# Antibody substitutions at a helical site on interleukin-3

A lysine stands out on one helix of the cytokine interleukin-3, the target here, offering both a charged tip to pair with and a long hydrocarbon stem to lean against. The binder is an antibody Fv. All structures and outcomes below are predicted rather than measured, and real binding may differ.

Target sequence: APMTQTTSLKTSWVNCSNMIDEIITHLKQPPLPLLDFNNLNGEDQDILMENNLRRPNLEAFNKAVKSLQNASAIESILKNLPPCLPMATAAPTRHPIRIKDGDWNEFRRKLKFYLKTLENEQAQQMTLSLEIS

Starting antibody: VH: EVQLVQSGAEVKKPGSSVKVSCKASGYTFSSYSISWVRQAPGQGLEWMGEIELLSGDIYYAQKFQGRVTITADESTSTAYMELSSLRSEDTAVYYCARVEGHFSGFDYWGQGTLVTVSS VL: NFMLTQPHSVSESPGKTVTISCTRSSGSIKNQFVQWYQQRPGSAPTTVIYRYNQRPSGVPDRFSGSIDSSSNSASLTISGLKTEDEADYYCQSVDIPKHVHVFGGGTKLTVL

Computed backbone of the complex, before any changes:
Amino acid sequence: APMTQTTSLKTSWVNCSNMIDEIITHLKQPPLPLLDFNNLNGEDQDILMENNLRRPNLEAFNKAVKSLQNASAIESILKNLPPCLPMATAAPTRHPIRIKDGDWNEFRRKLKFYLKTLENEQAQQMTLSLEIS
Amino acid sequence: EVQLVQSGAEVKKPGSSVKVSCKASGYTFSSYSISWVRQAPGQGLEWMGEIELLSGDIYYAQKFQGRVTITADESTSTAYMELSSLRSEDTAVYYCARVEGHFSGFDYWGQGTLVTVSS
Amino acid sequence: NFMLTQPHSVSESPGKTVTISCTRSSGSIKNQFVQWYQQRPGSAPTTVIYRYNQRPSGVPDRFSGSIDSSSNSASLTISGLKTEDEADYYCQSVDIPKHVHVFGGGTKLTVL
Repeated sequence: APMTQTTSLKTSWVNCSNMIDEIITHLKQPPLPLLDFNNLNGEDQDILMENNLRRPNLEAFNKAVKSLQNASAIESILKNLPPCLPMATAAPTRHPIRIKDGDWNEFRRKLKFYLKTLENEQAQQMTLSLEIS
Repeated sequence: EVQLVQSGAEVKKPGSSVKVSCKASGYTFSSYSISWVRQAPGQGLEWMGEIELLSGDIYYAQKFQGRVTITADESTSTAYMELSSLRSEDTAVYYCARVEGHFSGFDYWGQGTLVTVSS
Repeated sequence: NFMLTQPHSVSESPGKTVTISCTRSSGSIKNQFVQWYQQRPGSAPTTVIYRYNQRPSGVPDRFSGSIDSSSNSASLTISGLKTEDEADYYCQSVDIPKHVHVFGGGTKLTVL
């Protein structure tokens, strides 16, 4: 086929980036407390960034979102996110992320980190894939 | 045409505070983060902190934690950086810069604001 | 966090090629994009390379960026060197877990 992998990957990634940005906009509302919600412990950061946990972690967010009020927009976008995840290369050696049911602040903090690191990793992989091919 | 236009130079005494503004135009202000970077005379670039307007989160370099406050006013498309308890070693040019994407680099820079701290 | 190490200075004659290195101290150079900024005296920095090897509009193609996994470094290469290229050059990347932008120490390029 004359169409290159570059064109297909670029189009899919733009859709994924738009979904991620839309979710993050919803995580801004309602305003969070002034407490430092930017801090995640190092173990949770490692779990949220692990490629082999990307699908199990998304399932944890899909479960957690059901216990939150006024999160239907987030829930609907999360259901479309699986095509944006990288392929797992091995079985995970850790449990997926834990999120206390009904804890909006914990949910937002963890999901934002998960999404931002996913977007960065996919942009990196796309760039490196074009360089290799 | 993306532009970041900063407030004018300031001369300050030790112990006081300075607040530098960065007015953005030519793009959707709330879609990008704004970082603050300073440069002392003859020295390199030093990152100070960032406001992520998409989420409202604010990040500070540890060196400036407790002395720097970064804010923004979305209605005027203006970011602010305030540095308190000024010392002579805070004499520097202060830049704002727009962050491209999530966790990437800076694609547009303000013209810089010279802050001179002298007694 | 990691550090980015650059040579303090480099020099080369007009028309020749210079390469400025940016070595990452921990974690792979492939994990995070590297950017390059040019700064002439008295001026704000300008971006000459972003995302490892991309040129913003208006940056001539004699500026190029690359990475080398074996040395864990990024490089800025300027071919056909001109006197106007005399400037300070900074590399930069992000420590994602800490959300911190990290600059190299800067390299003064002299065109003799």

H: and L: mark the antibody's heavy and light chains, and unprefixed residues belong to the target. Numbering is sequential along each chain.

That lysine is Lys116. In the starting model, heavy-chain loop CDR-H2 meets it along with Lys112, Lys28 and Ile24. CDR-H3 lies between Asp21 and Asn120, while the light chain follows the helix toward Glu131.

## H:Asp57→Asn/L:Lys30→Tyr

What happens when CDR-H2 gives up an acid and CDR-L1 trades a lysine for a ring?

Result: The mutant is expected to be a far weaker binder than the start, which is retained. H:Asp57 rests against Phe37 and forms a salt bridge with Lys112, whereas L:Lys30 only grazes Gln124. Losing the charge pair may matter, but the mutant cannot be placed reliably, and neither substitution is tested alone.

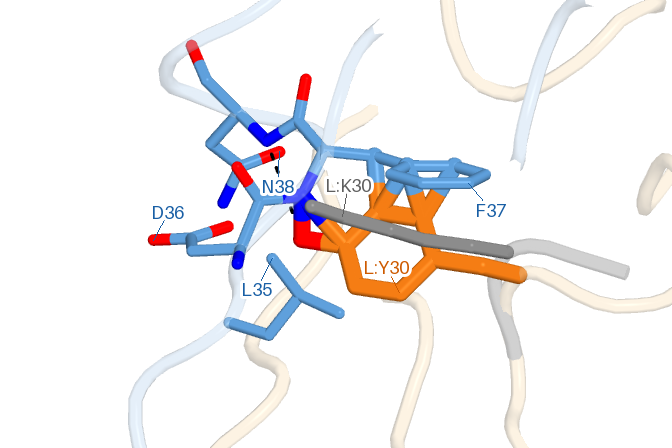
L:Lys30→Tyr near Leu35, Asp36, Phe37 and Asn38, with the old binder laid onto the new pose, the old side chain gray, the new one orange and target residues blue. The close-ups each come from a single predicted structure, whose polar contacts are dashed; the discussion ignores those that don't recur across predictions.

## L:His99→Glu

Does an acid suit this CDR-L3 position near Lys116?

Result: The calculation strongly disfavors it, so the start remains the best design so far. L:His99 only brushes Lys116, and the mutant's pose is uncertain. Glutamate might seem a natural partner for lysine, and the contacts do not explain the loss.

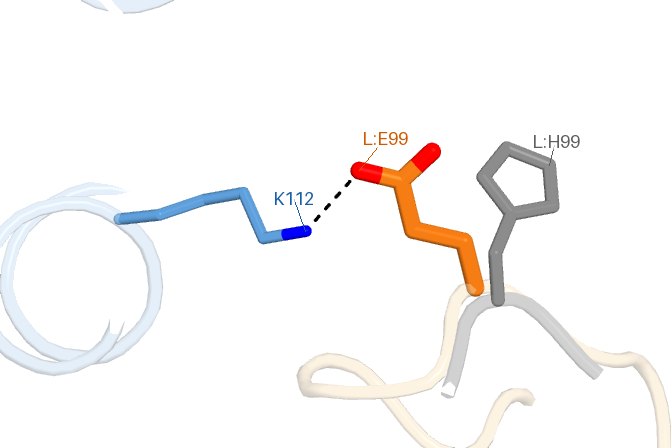
L:His99→Glu near Lys112, with the old binder overlaid on the new pose.

## L:Asn31→Ser/L:Gln32→Ala

How does CDR-L1 fare with smaller residues replacing neighboring amides?

Result: This mutant is expected to be a much stronger binder and is carried forward. L:Ser31 keeps the backbone hydrogen bond to Gln124 and adds one to Asn120. L:Ala32 gives up glutamine's bond to Asn120 and only skims Gln124. Elsewhere, H:Tyr59 switches its hydrogen bond from Lys112 to Lys116, and H:Glu52 and H:Ser55 lose their bonds to Lys112. Together, the smaller side chains may let the loop sit better against the helix.

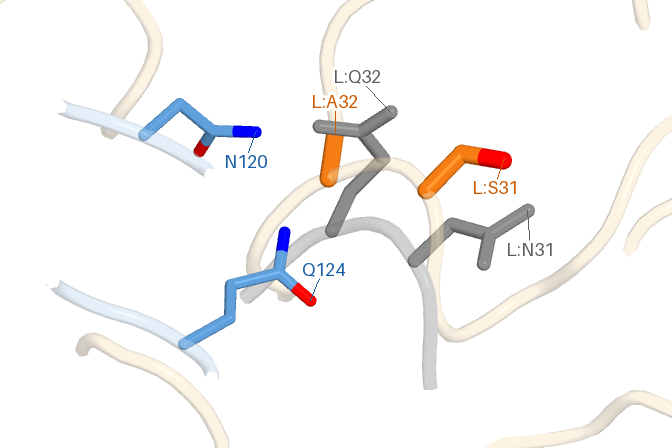
L:Asn31→Ser/L:Gln32→Ala beside Asn120 and Gln124.

## H:Leu54→Ala/H:Ser55→Asp/L:Ser31→Lys

What if CDR-H2 loses bulk and gains an acid while CDR-L1 gains a lysine?

Result: Predicted binding is about the same, and the mutant is not kept. H:Ala54 loses most of leucine's packing against Asp21, Ile24 and Thr25. H:Asp55 settles against Ile24 and Lys112, with a backbone hydrogen bond to Lys112 and a salt bridge to Lys116. L:Lys31 keeps the backbone bond to Gln124 but not Asn120. Gains and losses plausibly cancel.

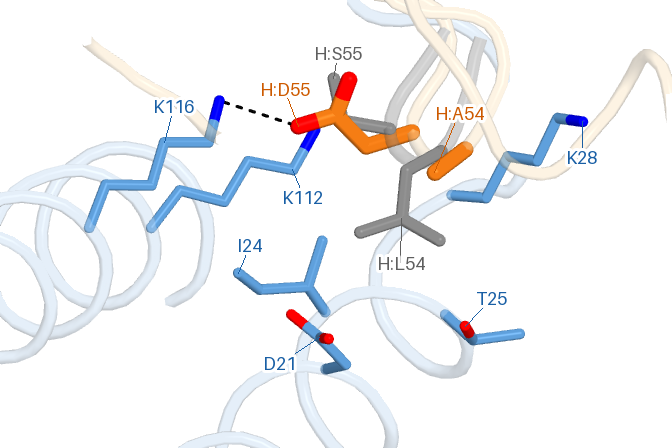
H:Leu54→Ala/H:Ser55→Asp among Asp21, Ile24, Thr25, Lys112 and Lys116.

## H:Glu52→Tyr/H:Ser55→Asp/L:Lys30→Gly

What follows from moving an acid along CDR-H2, leaving a ring in its place, and putting glycine in CDR-L1?

Result: A weaker binder is expected, so nothing is carried forward. H:Tyr52 leans on Lys116 where glutamate forms a salt bridge, although H:Asp55 pairs with Lys112 and Lys116. L:Gly30 loses a backbone hydrogen bond to Gln124, and H:His102 loses its bond to Asp21. The new charge pairs apparently do not cover these losses.

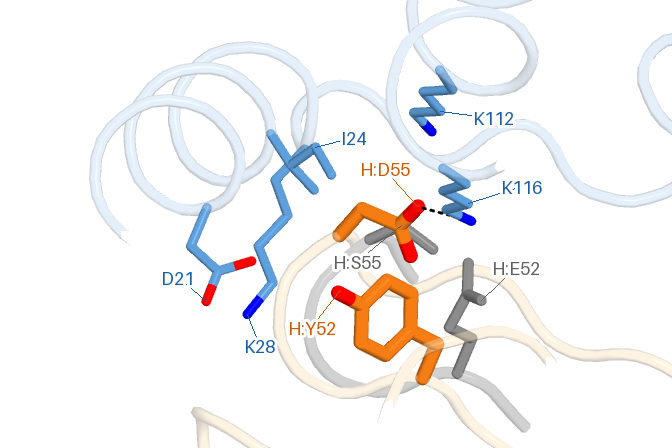
H:Glu52→Tyr/H:Ser55→Asp with Asp21, Ile24, Lys112 and Lys116.

## H:Ser55→Met/H:Tyr59→Asp/H:Phe103→Thr

How does the heavy chain respond when a serine grows and two aromatics become small and polar?

Result: The combination is heavily disfavored by the calculation and is dropped. Before the change, H:Ser55 makes only glancing contact, H:Tyr59 touches Asn38 and hydrogen-bonds to Lys116, and H:Phe103 lies across Lys116, Thr117 and Asn120. Removing that broad ring may be costly, but no dependable pose emerges and the blame cannot be divided.

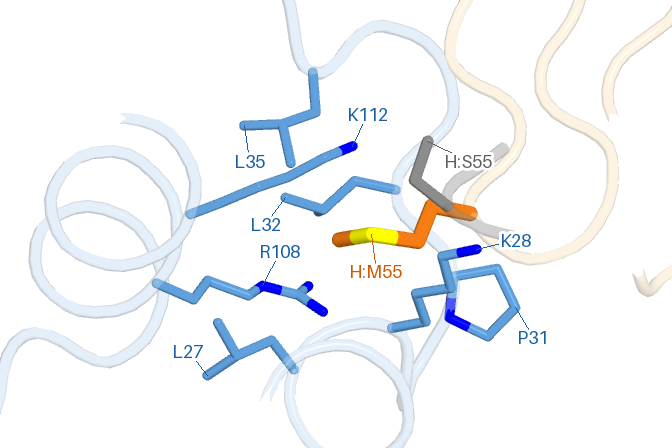
H:Ser55→Met near Lys28, Pro31, Arg108 and Lys112, with the old binder laid onto the new pose.

## H:Leu54→Gly/H:Ser55→Asp/L:Ala32→Gln

What do glycine and aspartate in CDR-H2 do alongside a restored CDR-L1 glutamine?

Result: A far weaker binder is expected, and the best design so far stands. The antibody shifts, and H:Gly54 leaves leucine's patch around Ile24, scarcely reaching Pro31 and Leu32. H:Asp55 pairs with Lys112 and L:Gln32 bonds to Asn120 and Gln124, but H:Leu53 and H:Glu74 lose their bonds to Lys28. Glycine may both remove an anchor and loosen the loop, though its effect is not isolated.

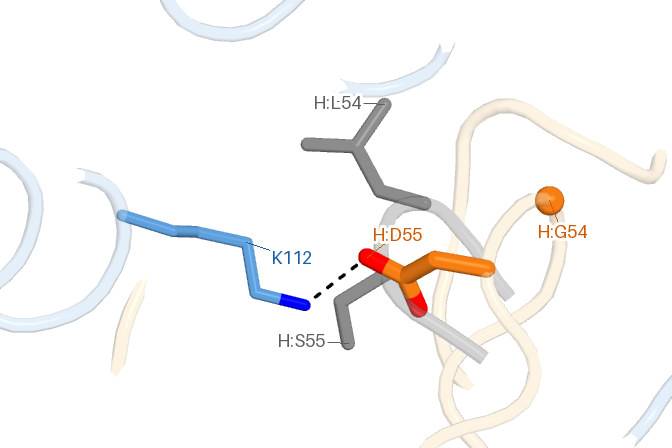
H:Leu54→Gly/H:Ser55→Asp near Lys112, with the old binder superimposed on the new pose.

## H:Glu52→Asp/H:Ser104→Thr/L:Asn53→Ser

Do conservative substitutions in three loops make a difference?

Result: The calculation slightly favors them, and this becomes the best design so far. H:Asp52 preserves the salt bridge to Lys116, L:Ser53 preserves the hydrogen bond to Glu131, and H:Thr104 newly brushes Asn120. H:Ser55 gains bonds to Lys112 and Lys116, while L:Ser31 loses its bond to Asn120. The shorter acid may draw CDR-H2 toward the lysines, but the small gain belongs to the set.

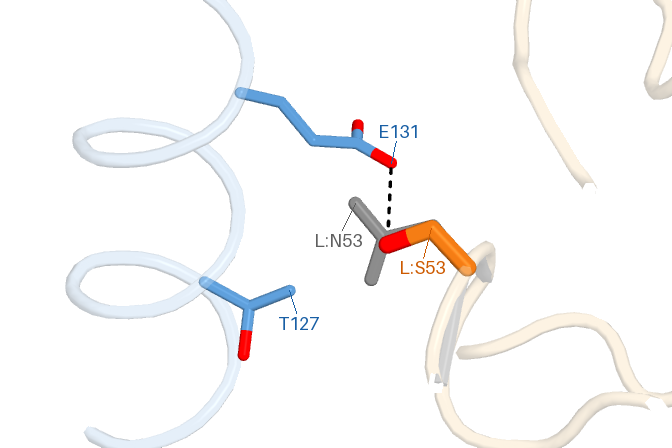
L:Asn53→Ser beside Thr127 and Glu131.

## L:His101→Tyr

What does a larger ring do at this CDR-L3 position?

Result: The prediction is essentially unchanged, and histidine stays. Neither residue makes lasting contact with the target, which probably explains the indifference despite some reshuffling of contacts elsewhere.

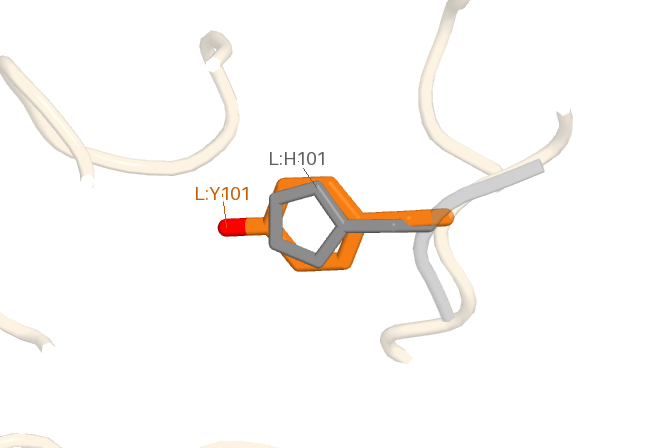
L:His101→Tyr, with no target residue close enough to be drawn.

## H:Ile58→Val/H:Tyr59→Asn

How does trimming the end of CDR-H2 affect the design?

Result: The mutant is expected to bind about equally well and is not adopted. H:Ile58 and H:Tyr59 both rest on Phe37, and the tyrosine bonds to Lys116. In their place, H:Val58 grazes Asn38 and H:Asn59 hydrogen-bonds to it. H:Tyr60 moves from Leu34 to Phe37, perhaps compensating for the lost packing.

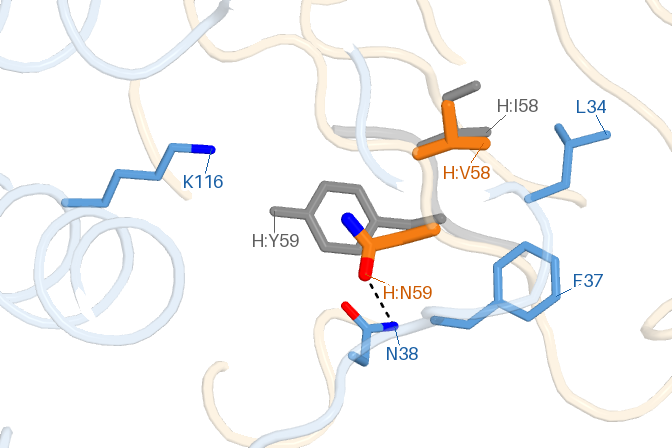
H:Ile58→Val/H:Tyr59→Asn with Leu34, Phe37, Asn38 and Lys116.

## H:Ile58→Met/H:Tyr59→Thr/L:Phe33→Tyr

What if those positions take methionine and threonine while a CDR-L1 ring gains a hydroxyl?

Result: Strongly disfavored by the calculation, this mutant is set aside. Besides altering the partners of Phe37 and Lys116, it changes L:Phe33, which lies against Ala123, Gln124 and Thr127. Since the heavy-chain pair tolerates other replacements, a poorly accommodated hydroxyl is one suspect. Without a trustworthy pose or a single substitution, that remains a guess.

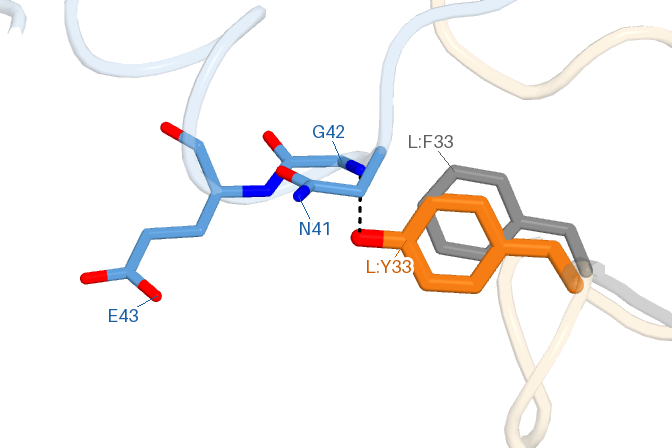
L:Phe33→Tyr near Asn41, Gly42 and Glu43, with the old binder overlaid on the new pose.

## H:Leu54→Ala

What does shortening this leucine do on its own?

Result: The mutant is expected to be a weaker binder, so leucine stays. Leucine covers Asp21, Ile24 and Thr25, whereas alanine hardly reaches that helix. Hydrogen bonds from H:Tyr59 to Lys116 and H:His102 to Asp21 also disappear. Nonpolar bulk seems useful here, and the accompanying substitutions may offset its loss in the earlier alanine mutant.

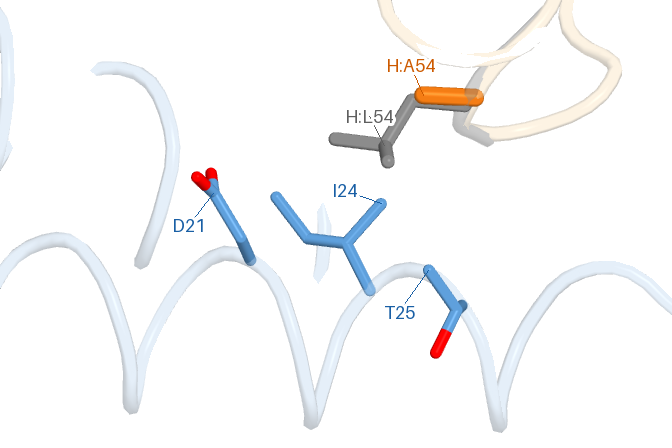
H:Leu54→Ala facing Asp21, Ile24 and Thr25.

## H:Leu53→Tyr

How does an aromatic ring fare in place of the neighboring leucine?

Result: The calculation disfavors it by a wide margin, and leucine is retained. Either residue makes the backbone hydrogen bond to Lys28. However, H:Leu54 loses its packing against Thr25, H:Ile58 against Phe37 and H:Tyr60 against Leu34. The ring may disturb how the loop sits, though the contacts only partly explain so large a loss.

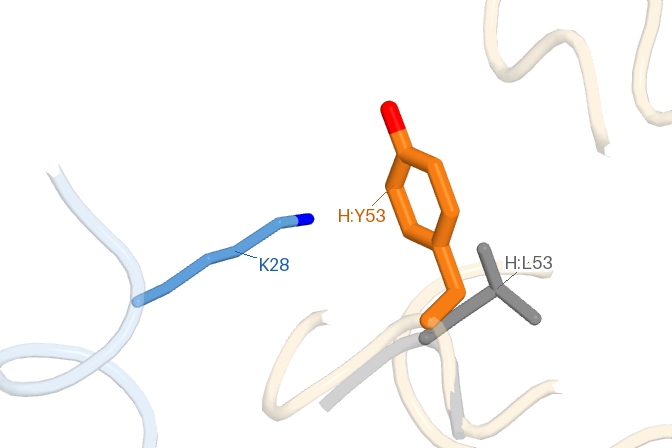
H:Leu53→Tyr beside Lys28.

## H:His102→Tyr

What happens when CDR-H3 places a longer ring between the target's helices?

Result: A stronger binder is expected, and the substitution is kept. Like histidine, H:Tyr102 hydrogen-bonds to Asp21, lies against Lys116 and Glu119, and makes a backbone bond to Asn120. It also reaches Ile24. Adding nonpolar contact while preserving the polar bonds probably explains the gain, even though H:Tyr60 slips off Leu34.

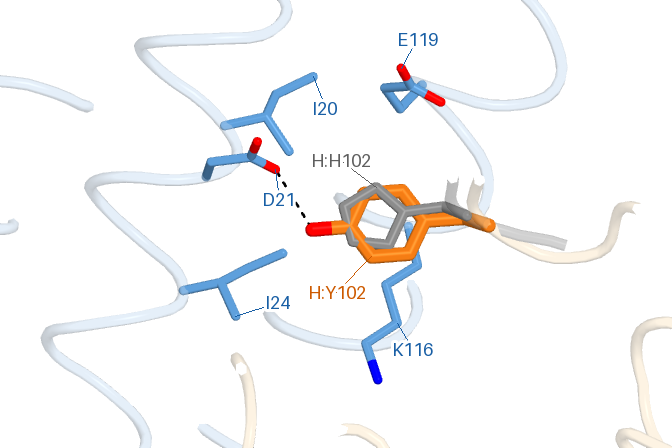
H:His102→Tyr among Ile20, Asp21, Ile24, Lys116 and Glu119.

## H:Asp52→Gln

Does it matter whether this partner of Lys116 is charged?

Result: Expected binding is about level, and aspartate stays. The salt bridge becomes a hydrogen bond. H:Tyr102 loses its backbone bond to Asn120, while packing appears elsewhere against Leu34, Phe37 and Phe113. A neutral polar partner seems sufficient, perhaps because H:Asp57 also pairs with Lys116.

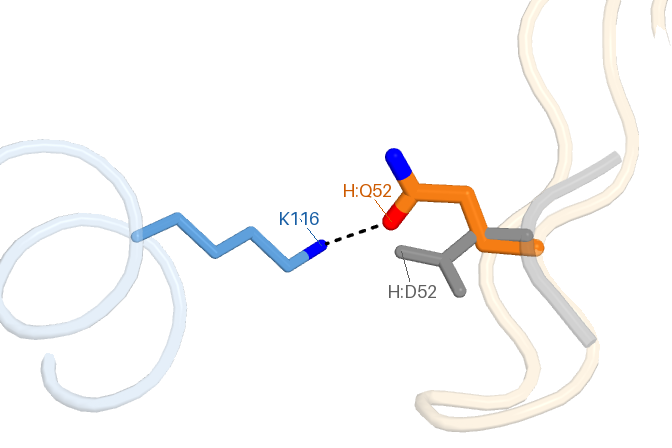
H:Asp52→Gln beside Lys116.

## What does this target want from a binder?

The best design overall is expected to be a far stronger binder than the start. It carries H:Glu52→Asp/H:His102→Tyr/H:Ser104→Thr and L:Asn31→Ser/L:Gln32→Ala/L:Asn53→Ser, and its interface is modelled with confidence.

Final antibody: VH: EVQLVQSGAEVKKPGSSVKVSCKASGYTFSSYSISWVRQAPGQGLEWMGEIDLLSGDIYYAQKFQGRVTITADESTSTAYMELSSLRSEDTAVYYCARVEGYFTGFDYWGQGTLVTVSS VL: NFMLTQPHSVSESPGKTVTISCTRSSGSIKSAFVQWYQQRPGSAPTTVIYRYSQRPSGVPDRFSGSIDSSSNSASLTISGLKTEDEADYYCQSVDIPKHVHVFGGGTKLTVL

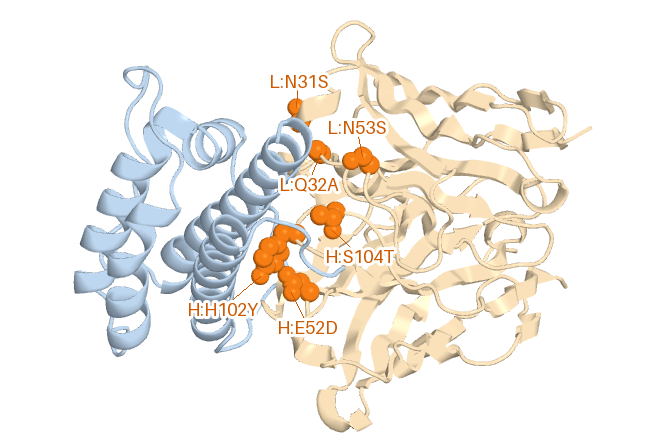
The whole final complex, with the target pale blue, the binder pale orange and side chains that differ from the start as orange spheres.

The predictions favor polar partners around the target's lysines. H:Asp57 and H:Ser55 engage Lys112 and Lys116, H:Glu74 pairs with Lys28, and H:Asp52 can be either an acid or an amide. They also favor well-fitted bulk against the helices: H:Leu54 over Ile24, H:Tyr102 reaching both Ile24 and Asp21, and the rings of H:Phe103 and L:Phe33, although those last two are never varied alone. In CDR-L1, the small pair L:Ser31 and L:Ala32 is preferred near Gln124, while L:Tyr52 and L:Ser53 in CDR-L2 supply hydrogen bonds to Gln124 and Glu131.

The calculations argue against shrinking H:Leu54, putting tyrosine at H:Leu53 or putting glutamate at L:His99. Despite the site's lysines, no mutant with an acid at a new position comes out ahead, so the predictions appear to reward fit more than added charge.